The surface this nanobody covers on a bacterial Rrf2 family transcriptional regulator is a patch of helices and loops, where small and hydrophobic residues sit among lysines, arginines and aspartates. All structures and binding effects here come from computer prediction, not measurement.

The target sequence: MKQISSRFSMAVHILSMIALDPLYSTGDRIARSINSNPVVIRRIMAQLKKAGYIETKSGVAGASLRVSPERLTLLDIYRAVESVEGNQLFNFHKEPDPNCSVGMNIESVLLPQLSHAQKAMENELDSVTLAQIVEQLRTKVNAK

The starting nanobody: EVQLVESGGGLVQAGGSLRLSCVASGIIISEVYLAWYRQPPGNERDWVATILRRGTIYADSVKGRFTVSRDNAKNTLYLQMNSLEPEDTATYYCWDNTHRIWGQGTLVTVSS

Folding the sequences together gives this model.
Amino acid sequence: MKQISSRFSMAVHILSMIALDPLYSTGDRIARSINSNPVVIRRIMAQLKKAGYIETKSGVAGASLRVSPERLTLLDIYRAVESVEGNQLFNFHKEPDPNCSVGMNIESVLLPQLSHAQKAMENELDSVTLAQIVEQLRTKVNAK
Amino acid sequence: EVQLVESGGGLVQAGGSLRLSCVASGIIISEVYLAWYRQPPGNERDWVATILRRGTIYADSVKGRFTVSRDNAKNTLYLQMNSLEPEDTATYYCWDNTHRIWGQGTLVTVSS
């Protein structure tokens, strides 16, 4: 897996910080918490803003959620920050040998199976809300 | 090829209603992430609404007046706009975040 899965985990991290402490959740503080380049954090926050999940105001510290954490699934977050290619677990090799009958047919035979695996992953992400993640984080933070 | 085609725009008096449609092809709308945006004349595109798995979120300026729905059988996303105000005048676009594709837009003009 490339950096694509880290974009998703960063997005969940960002949204969790905003849910727990919106005034504290400035871009710089989020970048320090994630230990990542502030440019990457700003790009992810822009995507979350474009999706309508967060808002920020010029000259106002922090960010706020525009949606209740109970209404936002991990799948919603994944789709907001991942590209079309990043939404897919599998890539097909391209331009197989046209003179090989296996090569000419492998995509049509294999694609249904990979499509089912992709949907299973998406269904798992859809079963978990941001609220569940935030509550688990609160429990761990409060336990020390 | 993925395409989004908006329709239903037109001229309406303040207080009136319109329903916009966004017909999708090359995708299944229940499997992608869709939103409505609008671009007022001479301004940037503004977010209007996003369909989530567990409901829809709306910009504060349209909350309570606009409703998003979809018809999966027709592969169509709708925007029902009620109590229209002159400030709602804009070209309305649907946005597929999964494929990063805009529709071509439909113009809504609200006269006072």
């Amino acid at each position: 897996m490339k950096q694509i899965s880290s974009r998703f985990s960063m997005a969940v991290h960002i949204l969790s910080m905003i849910a727990l402490d919106p005034l504290y959740s400035t871009g710089d503080r989020i970048a320090r918490s994630i230990n990542s380049n502030p440019v990457v954090i700003r790009r992810i926050m822009a995507q979350l803003k474009k999706a309508g999940y967060i808002e920020t105001k010029s000259g106002v510290a922090g960010a706020s959620l525009r949606v209740s954490p109970e209404r936002l699934t991990l799948l919603d977050i994944y789709r907001a920050v991942e590209s079309v290619e990043g939404n897919q677990l599998f890539n097909f090799h391209k331009e197989p040998d046209p003179n090989c009958s296996v090569g000419m047919n492998i995509e049509s035979v294999l694609l249904p199976q990979l499509s089912h695996a992709q949907k299973a992953m998406e269904n798992e992400l859809d079963s978990v809300t941001l609220a569940q993640i935030v509550e688990q984080l609160r429990t761990k933070v409060n336990a020390k | 090829e993925v395409q989004l085609v908006e329709s239903g725009g037109g001229l309406v008096q303040a207080g009136g209603s319109l329903r916009l449609s966004c017909v999708a092809s090359g995708i299944i709308i229940s499997e992608v992430y869709l939103a409505w945006y609008r671009q007022p004349p001479g301004n940037e595109r503004d977010w209007v609404a996003t369909i989530l798995r567990r409901g829809t979120i709306y910009a504060d300026s349209v909350k309570g007046r606009f409703t998003v729905s979809r018809d999966n059988a027709k592969n169509t996303l709708y925007l029902q706009m009620n109590s229209l105000e002159p400030e709602d005048t804009a070209t309305y676009y649907c946005w597929d975040n999964t494929h990063r594709i805009w529709g071509q837009g439909t113009l809504v003009t609200v006269s006072s």

Residues are numbered sequentially along each chain, with no antibody scheme. At the start, the nanobody's CDR1 lies against target Arg79, its CDR2 spans target Tyr53, Arg71 and Asp76, and its CDR3 reaches from target Lys50 to Val84, with framework residues helping around Lys50 and Arg66. Each candidate makes one or more swaps in the reference, the best design so far.

## Candidate 1

What's S30G+R54K+Y58Q likely to do to binding? Likely nothing, so the reference stays. In CDR2, lysine rests against target Arg71 and Thr73 as Arg54 does, a reasonable match between two long, positive side chains. Position 30 in CDR1 still only grazes target Arg79, and Gln58 in CDR2 adds a backbone hydrogen bond to target Arg66 without apparent benefit.

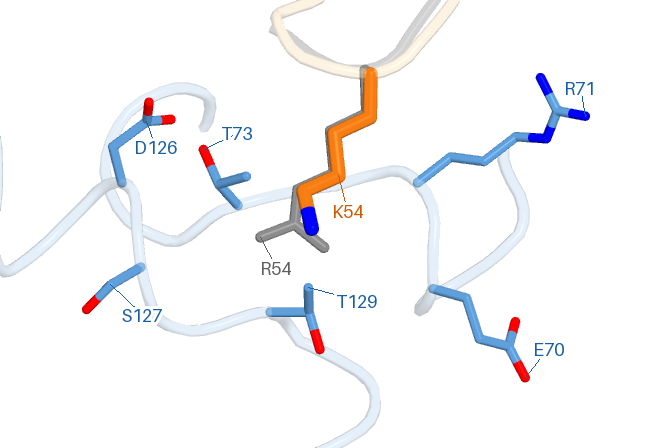
R54K, with the old side chain in gray, the new one in orange and target residues, including Arg71 and Thr73, in blue. Only one of the repeated predictions is pictured each time, with dashes for its possible hydrogen bonds; a bond that most other predictions lack is treated as absent in the text.

## Candidate 2

Does E31F compromise recognition of the target? Yes, predicted recognition suffers. Glu31 in CDR1 makes a backbone hydrogen bond to target Arg79 and a salt bridge with target Lys119. With phenylalanine, the model cannot place the nanobody reliably. A bulky, uncharged ring probably suits these positive neighbours less well than an acid.

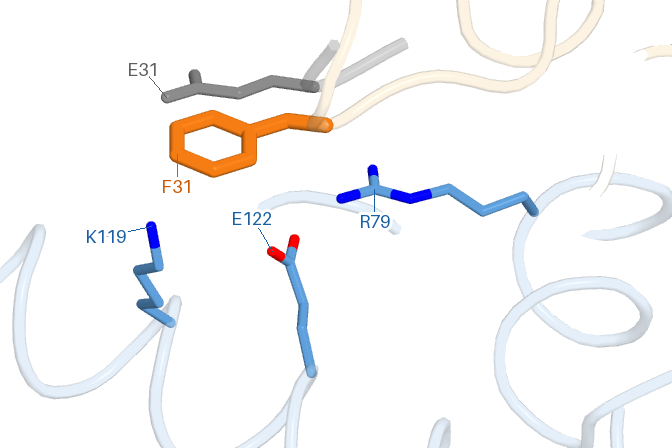
E31F beside target Arg79, Lys119 and Glu122.

## Candidate 3

Is binding lost with I28T+L52I? No, the prediction is a gain, and both swaps enter the reference. Position 28 in CDR1 has no stable target contact before or after. In CDR2, isoleucine keeps Leu52's packing against target Tyr53, Leu72 and Asp76 and adds Arg71. Branching closer to the backbone may fit this partly hydrophobic spot better, though the two swaps are never separated.

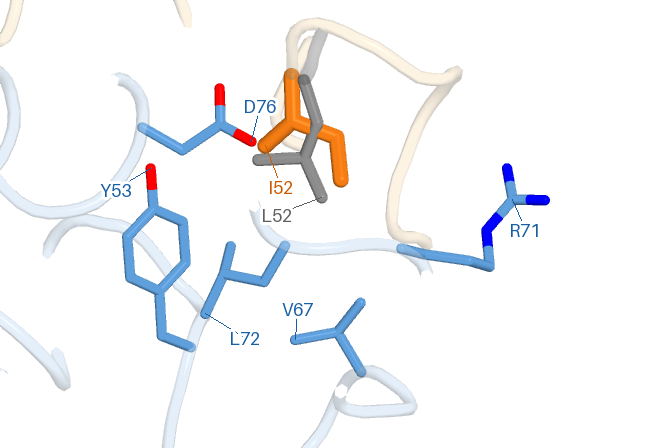
L52I among target Tyr53, Val67, Arg71, Leu72 and Asp76.

## Candidate 4

Would R53K+T98R be preferred over the reference for engaging the target? No, the reference is predicted to bind better. At position 53 in CDR2, lysine keeps arginine's salt bridge with target Asp126 and backbone hydrogen bond to Asp76, but trades packing on Leu75 and Asp76 for Thr73. In CDR3, Arg98 stays against target Val84, adding a backbone hydrogen bond there and a salt bridge with Glu122, but it brings positive charge near Arg79. The lost packing or the repulsion could outweigh those gains.

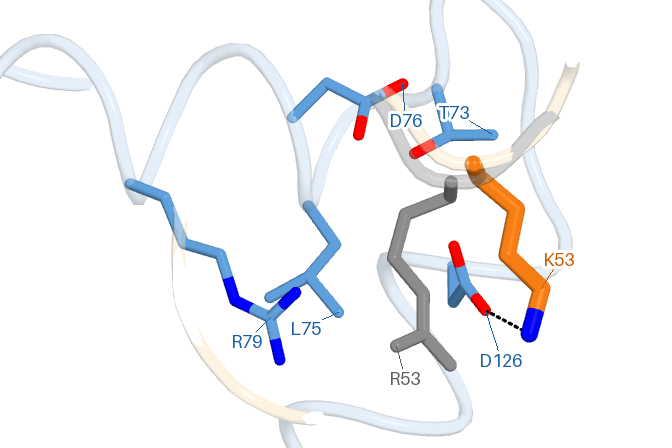
R53K near target Thr73, Leu75, Asp76 and Asp126.

## Candidate 5

Where does Y33F+R53F+A59N stand relative to the reference? Far behind in predicted binding, with no dependable docked arrangement. In the reference, CDR1's Tyr33 leans on target Arg79, Arg53 pairs with target Asp126, and CDR2's Ala59 just brushes target Arg66. Phenylalanine cannot make that salt bridge, which is one possible cause among three simultaneous changes.

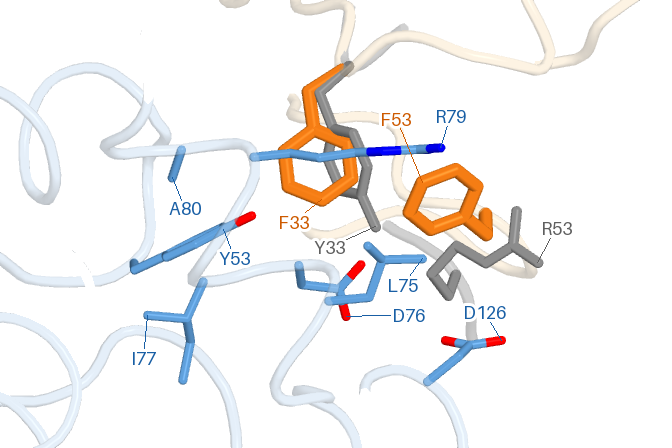
R53F and Y33F laid onto the earlier design's pose, near target Tyr53, Asp76, Arg79 and Asp126.

## Candidate 6

What's W95K likely to do to binding? Likely diminish it. Trp95 in CDR3 offers a broad ring for target Lys50 to lie against. Lysine replaces that with a like charge, so repulsion and lost packing probably both count. The nanobody's Asn97 also loses its hydrogen bond to the backbone of target Ala80.

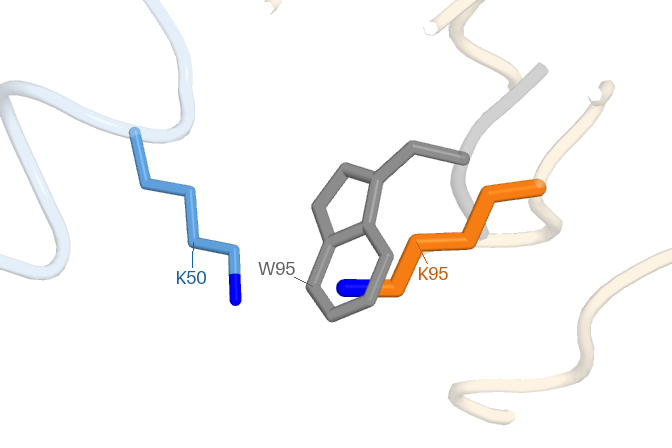
W95K next to target Lys50.

## Candidate 7

Does I52V compromise recognition? Yes, in the prediction it does. Valine, one carbon smaller, still touches target Tyr53 and Asp76 but no longer reaches Arg71 or Leu72. The nanobody's neighbouring Arg53 also loses its packing on target Leu75. Position 52 seems to need enough bulk to fill its space.

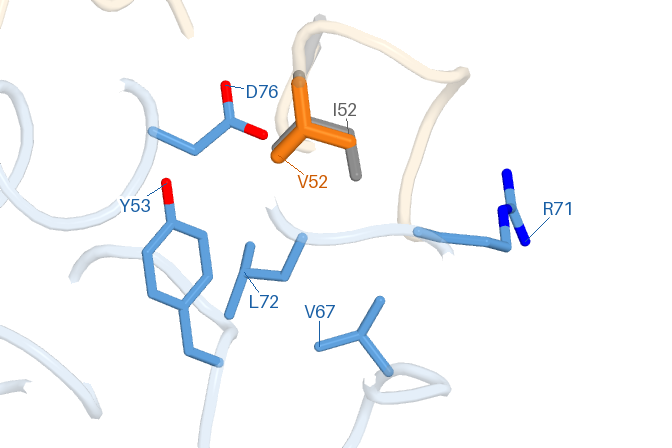
I52V among target Tyr53, Arg71, Leu72 and Asp76.

## Candidate 8

Is binding lost with R54G+T56S? Yes, predicted binding falls steeply, and the model finds no convincing placement. In the reference's CDR2, Arg54 rests on target Thr73 and Thr56 lightly touches target Arg71. Both swaps trim side chains, and glycine may also loosen the loop, but their shares of the loss are unknown.

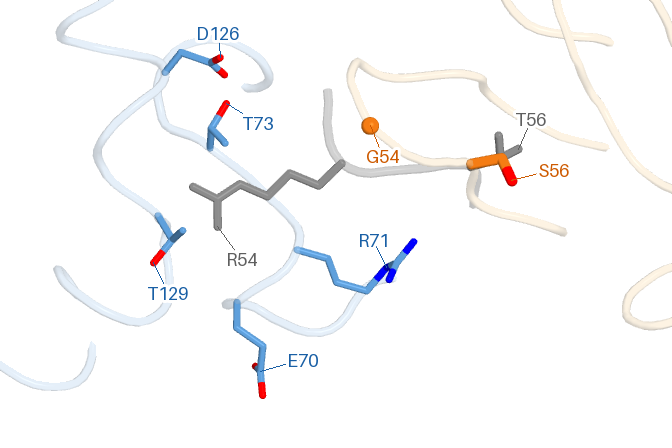
R54G and T56S laid onto the earlier design's pose, near target Arg71 and Thr73.

## Candidate 9

Would W95E+N97D be preferred over the reference? No, the reference is expected to bind far better. An acid near target Lys50 sounds attractive, yet Glu95 gives up tryptophan's packing and forms no lasting contact. Asp97 loses asparagine's hydrogen bond to the backbone of target Ala80, as expected of a side chain with no donor, and only skims Arg79. Framework Tyr37 also stops packing against target Lys50.

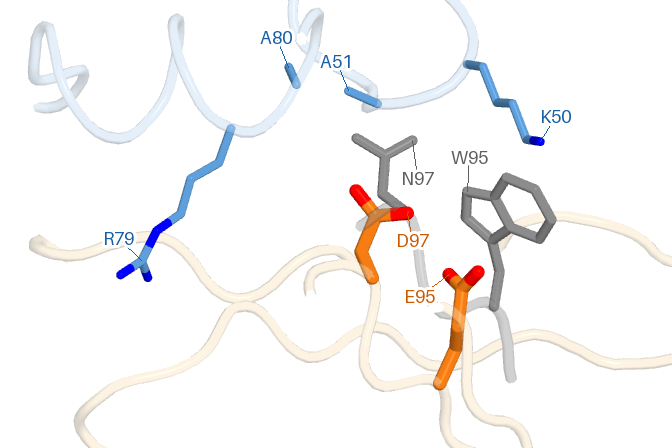
N97D and W95E near target Lys50, Ala51, Arg79 and Ala80.

## Candidate 10

Where does S30W+R53Y+T56V stand against the reference? Far behind in the prediction, with the nanobody's position left uncertain. Tyrosine removes the charge that Arg53 pairs with target Asp126. Tryptophan adds bulk where Ser30 only grazes target Arg79, and valine removes Thr56's hydroxyl near target Arg71. Any of these could contribute.

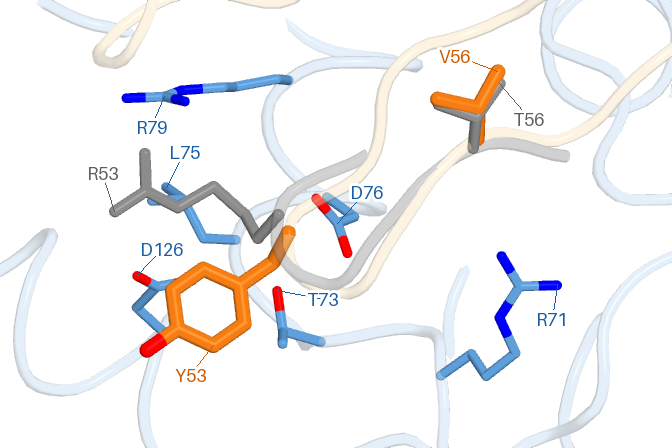
R53Y and T56V near target Arg71, Asp76 and Asp126.

## Candidate 11

What's W95D likely to do to binding? Likely enhance it, and Asp95 joins the reference. Tryptophan's packing on target Lys50 gives way to a salt bridge, the probable source of the gain. Framework Trp47 picks up target Ala51, while CDR3's His99 lets go of target Val84. Glutamate made no such bridge in candidate 9, perhaps because of its extra length or the accompanying N97D.

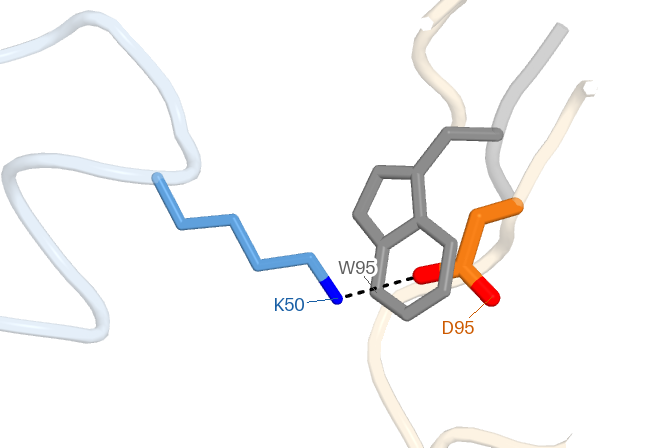
W95D next to target Lys50.

## Candidate 12

Does V32Q+I52E compromise recognition? Yes, predicted recognition is badly compromised, and no trustworthy complex emerges. Val32 in CDR1 has only a glancing contact with target Arg79, whereas Ile52 nestles among target Tyr53, Arg71, Leu72 and Asp76. Glutamate there would put an acid beside hydrophobic groups and another acid, a plausible problem, although V32Q may also matter.

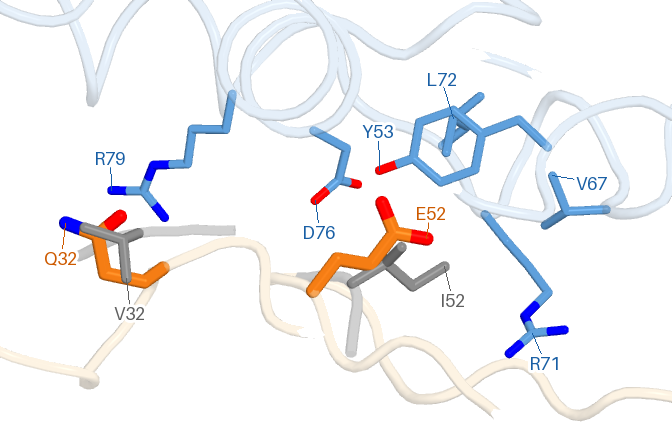
I52E and V32Q laid onto the earlier design's pose, near target Tyr53, Leu72, Asp76 and Arg79.

## Candidate 13

Is binding lost with S30L+Y33R+R53K? Yes, it is predicted to decline sharply. Tyr33 lies against target Ala51, Arg79 and Ala80. Arginine keeps only Arg79 of these, while adding salt bridges with target Asp76 and Asp126. Lys53 again holds target Asp126 but loses Leu75, and Leu30 finds no stable contact. The extra salt bridges apparently fail to make up for the lost packing.

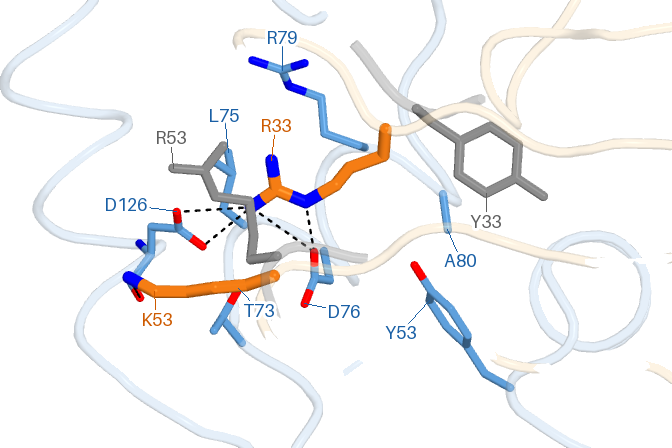
R53K and Y33R near target Asp76, Arg79, Ala80 and Asp126.

## Candidate 14

Would S30A+R53S+N97G be preferred over the reference? No, neither is predicted to bind better, so the reference stays. Ser53 gives up arginine's packing but keeps the backbone hydrogen bond to target Asp76 and hydrogen-bonds to Asp126. It also removes a positive charge near target Arg79, which may offset the loss. Gly97 drops the hydrogen bond to target Ala80, and Ala30, like serine, hardly meets the target.

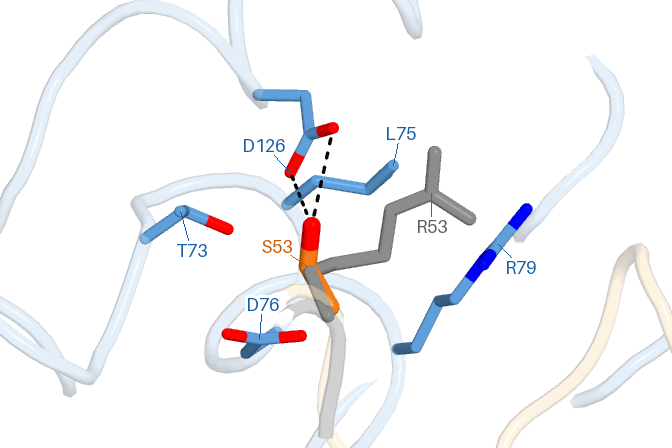
R53S near target Asp76, Arg79 and Asp126.

## Candidate 15

Where does E31S+R53L stand relative to the reference? Far behind in predicted binding, without a reliable docked position. Leucine cannot reproduce Arg53's salt bridge with target Asp126. Glu31 holds target Arg79 only through a backbone hydrogen bond in this reference, so the contacts don't show what serine would cost, though it removes an acid from positive surroundings.

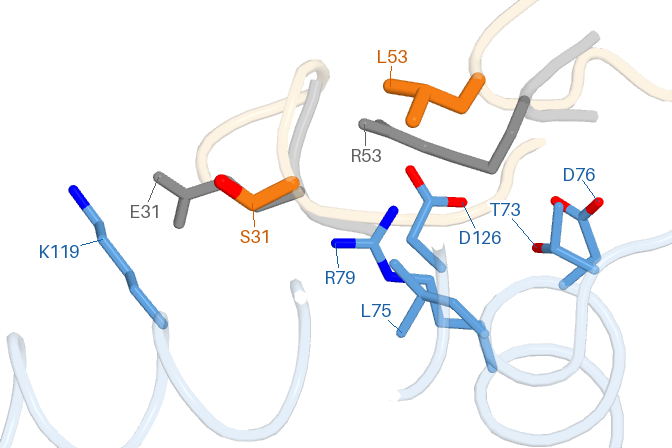
R53L and E31S laid onto the earlier design's pose, near target Arg79, Lys119 and Asp126.

## Candidate 16

What's Y33L+D95W+R100N likely to do to binding? Likely enhance it, and all three swaps are carried forward. The smaller Leu33 keeps tyrosine's packing on target Arg79 and Ala80 but not Ala51. Trp95 returns, exchanging the salt bridge with target Lys50 for packing. In CDR3, Asn100 brushes that lysine where arginine had no stable contact.

Elsewhere, Ser30 gains a backbone hydrogen bond to target Arg79, Thr50 packs against target Ala51 and Ile57 against target Arg66, while three framework contacts with target Lys50 and Ala51 disappear. The nanobody may be settling slightly differently, and no single swap can take the credit.

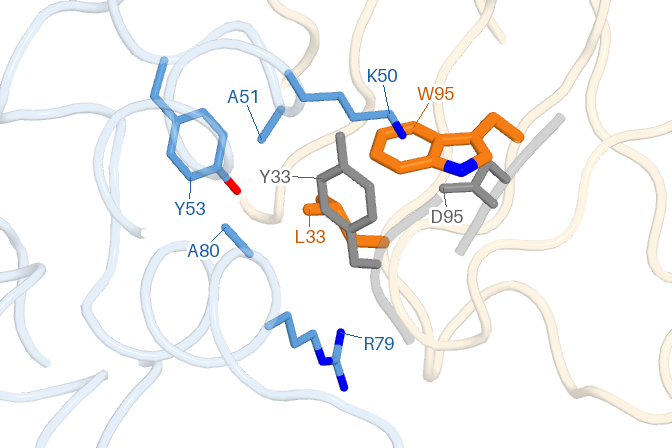
Y33L and D95W near target Lys50, Ala51, Arg79 and Ala80.

## Candidate 17

Does R53L compromise recognition? Yes, predicted recognition weakens. Leucine preserves the packing on target Leu75, Asp76 and Asp126 and the backbone hydrogen bond to Asp76, and it removes the like charge near Arg79. The contact it gives up is the salt bridge with Asp126. Together with serine's showing in candidate 14, this suggests that a polar link to that aspartate is worth keeping.

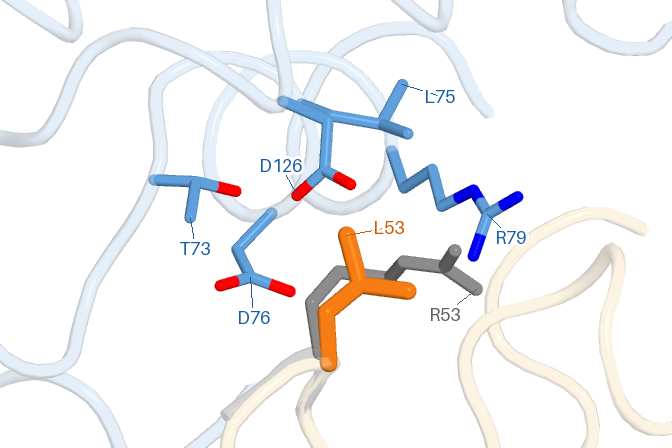
R53L near target Leu75, Asp76, Arg79 and Asp126.

## What this target wants

The best design overall is candidate 16, which differs from the start by I28T+Y33L+L52I+R100N. It is predicted to bind far better than the starting nanobody, with a confidently modelled interface.

Its sequence: EVQLVESGGGLVQAGGSLRLSCVASGITISEVLLAWYRQPPGNERDWVATIIRRGTIYADSVKGRFTVSRDNAKNTLYLQMNSLEPEDTATYYCWDNTHNIWGQGTLVTVSS

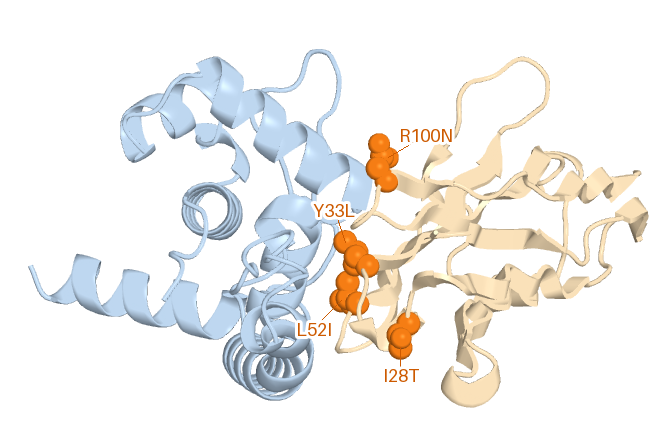
The whole final complex, with the target in pale blue, the nanobody in pale orange and side chains that differ from the start as orange spheres.

In CDR2, the predictions favor a hydrophobic side chain at position 52 large enough to span target Tyr53, Leu72 and Asp76, with isoleucine ahead of valine. Position 53 does best with a polar link to target Asp126: arginine supplies it, and serine holds level alongside other swaps. Position 54 accepts arginine or lysine against target Thr73.

In CDR1, the predictions favor keeping Glu31 and having leucine or tyrosine at position 33 against target Arg79 and Ala80. In CDR3, position 95 needs to engage target Lys50, either through aspartate's charge or tryptophan's ring. Aspartate wins the direct comparison, while tryptophan appears in the best combination.

The predictions argue against lysine at position 95, phenylalanine at 31, valine at 52 and leucine at 53, each of which loses on its own. Aromatics or lysine at 53, glutamate at 52 or 95, arginine at 33 and glycine at 54 appear only in losing combinations, so the case against them is less certain. New salt bridges do not guarantee better predicted binding here, particularly when existing packing is lost along the way.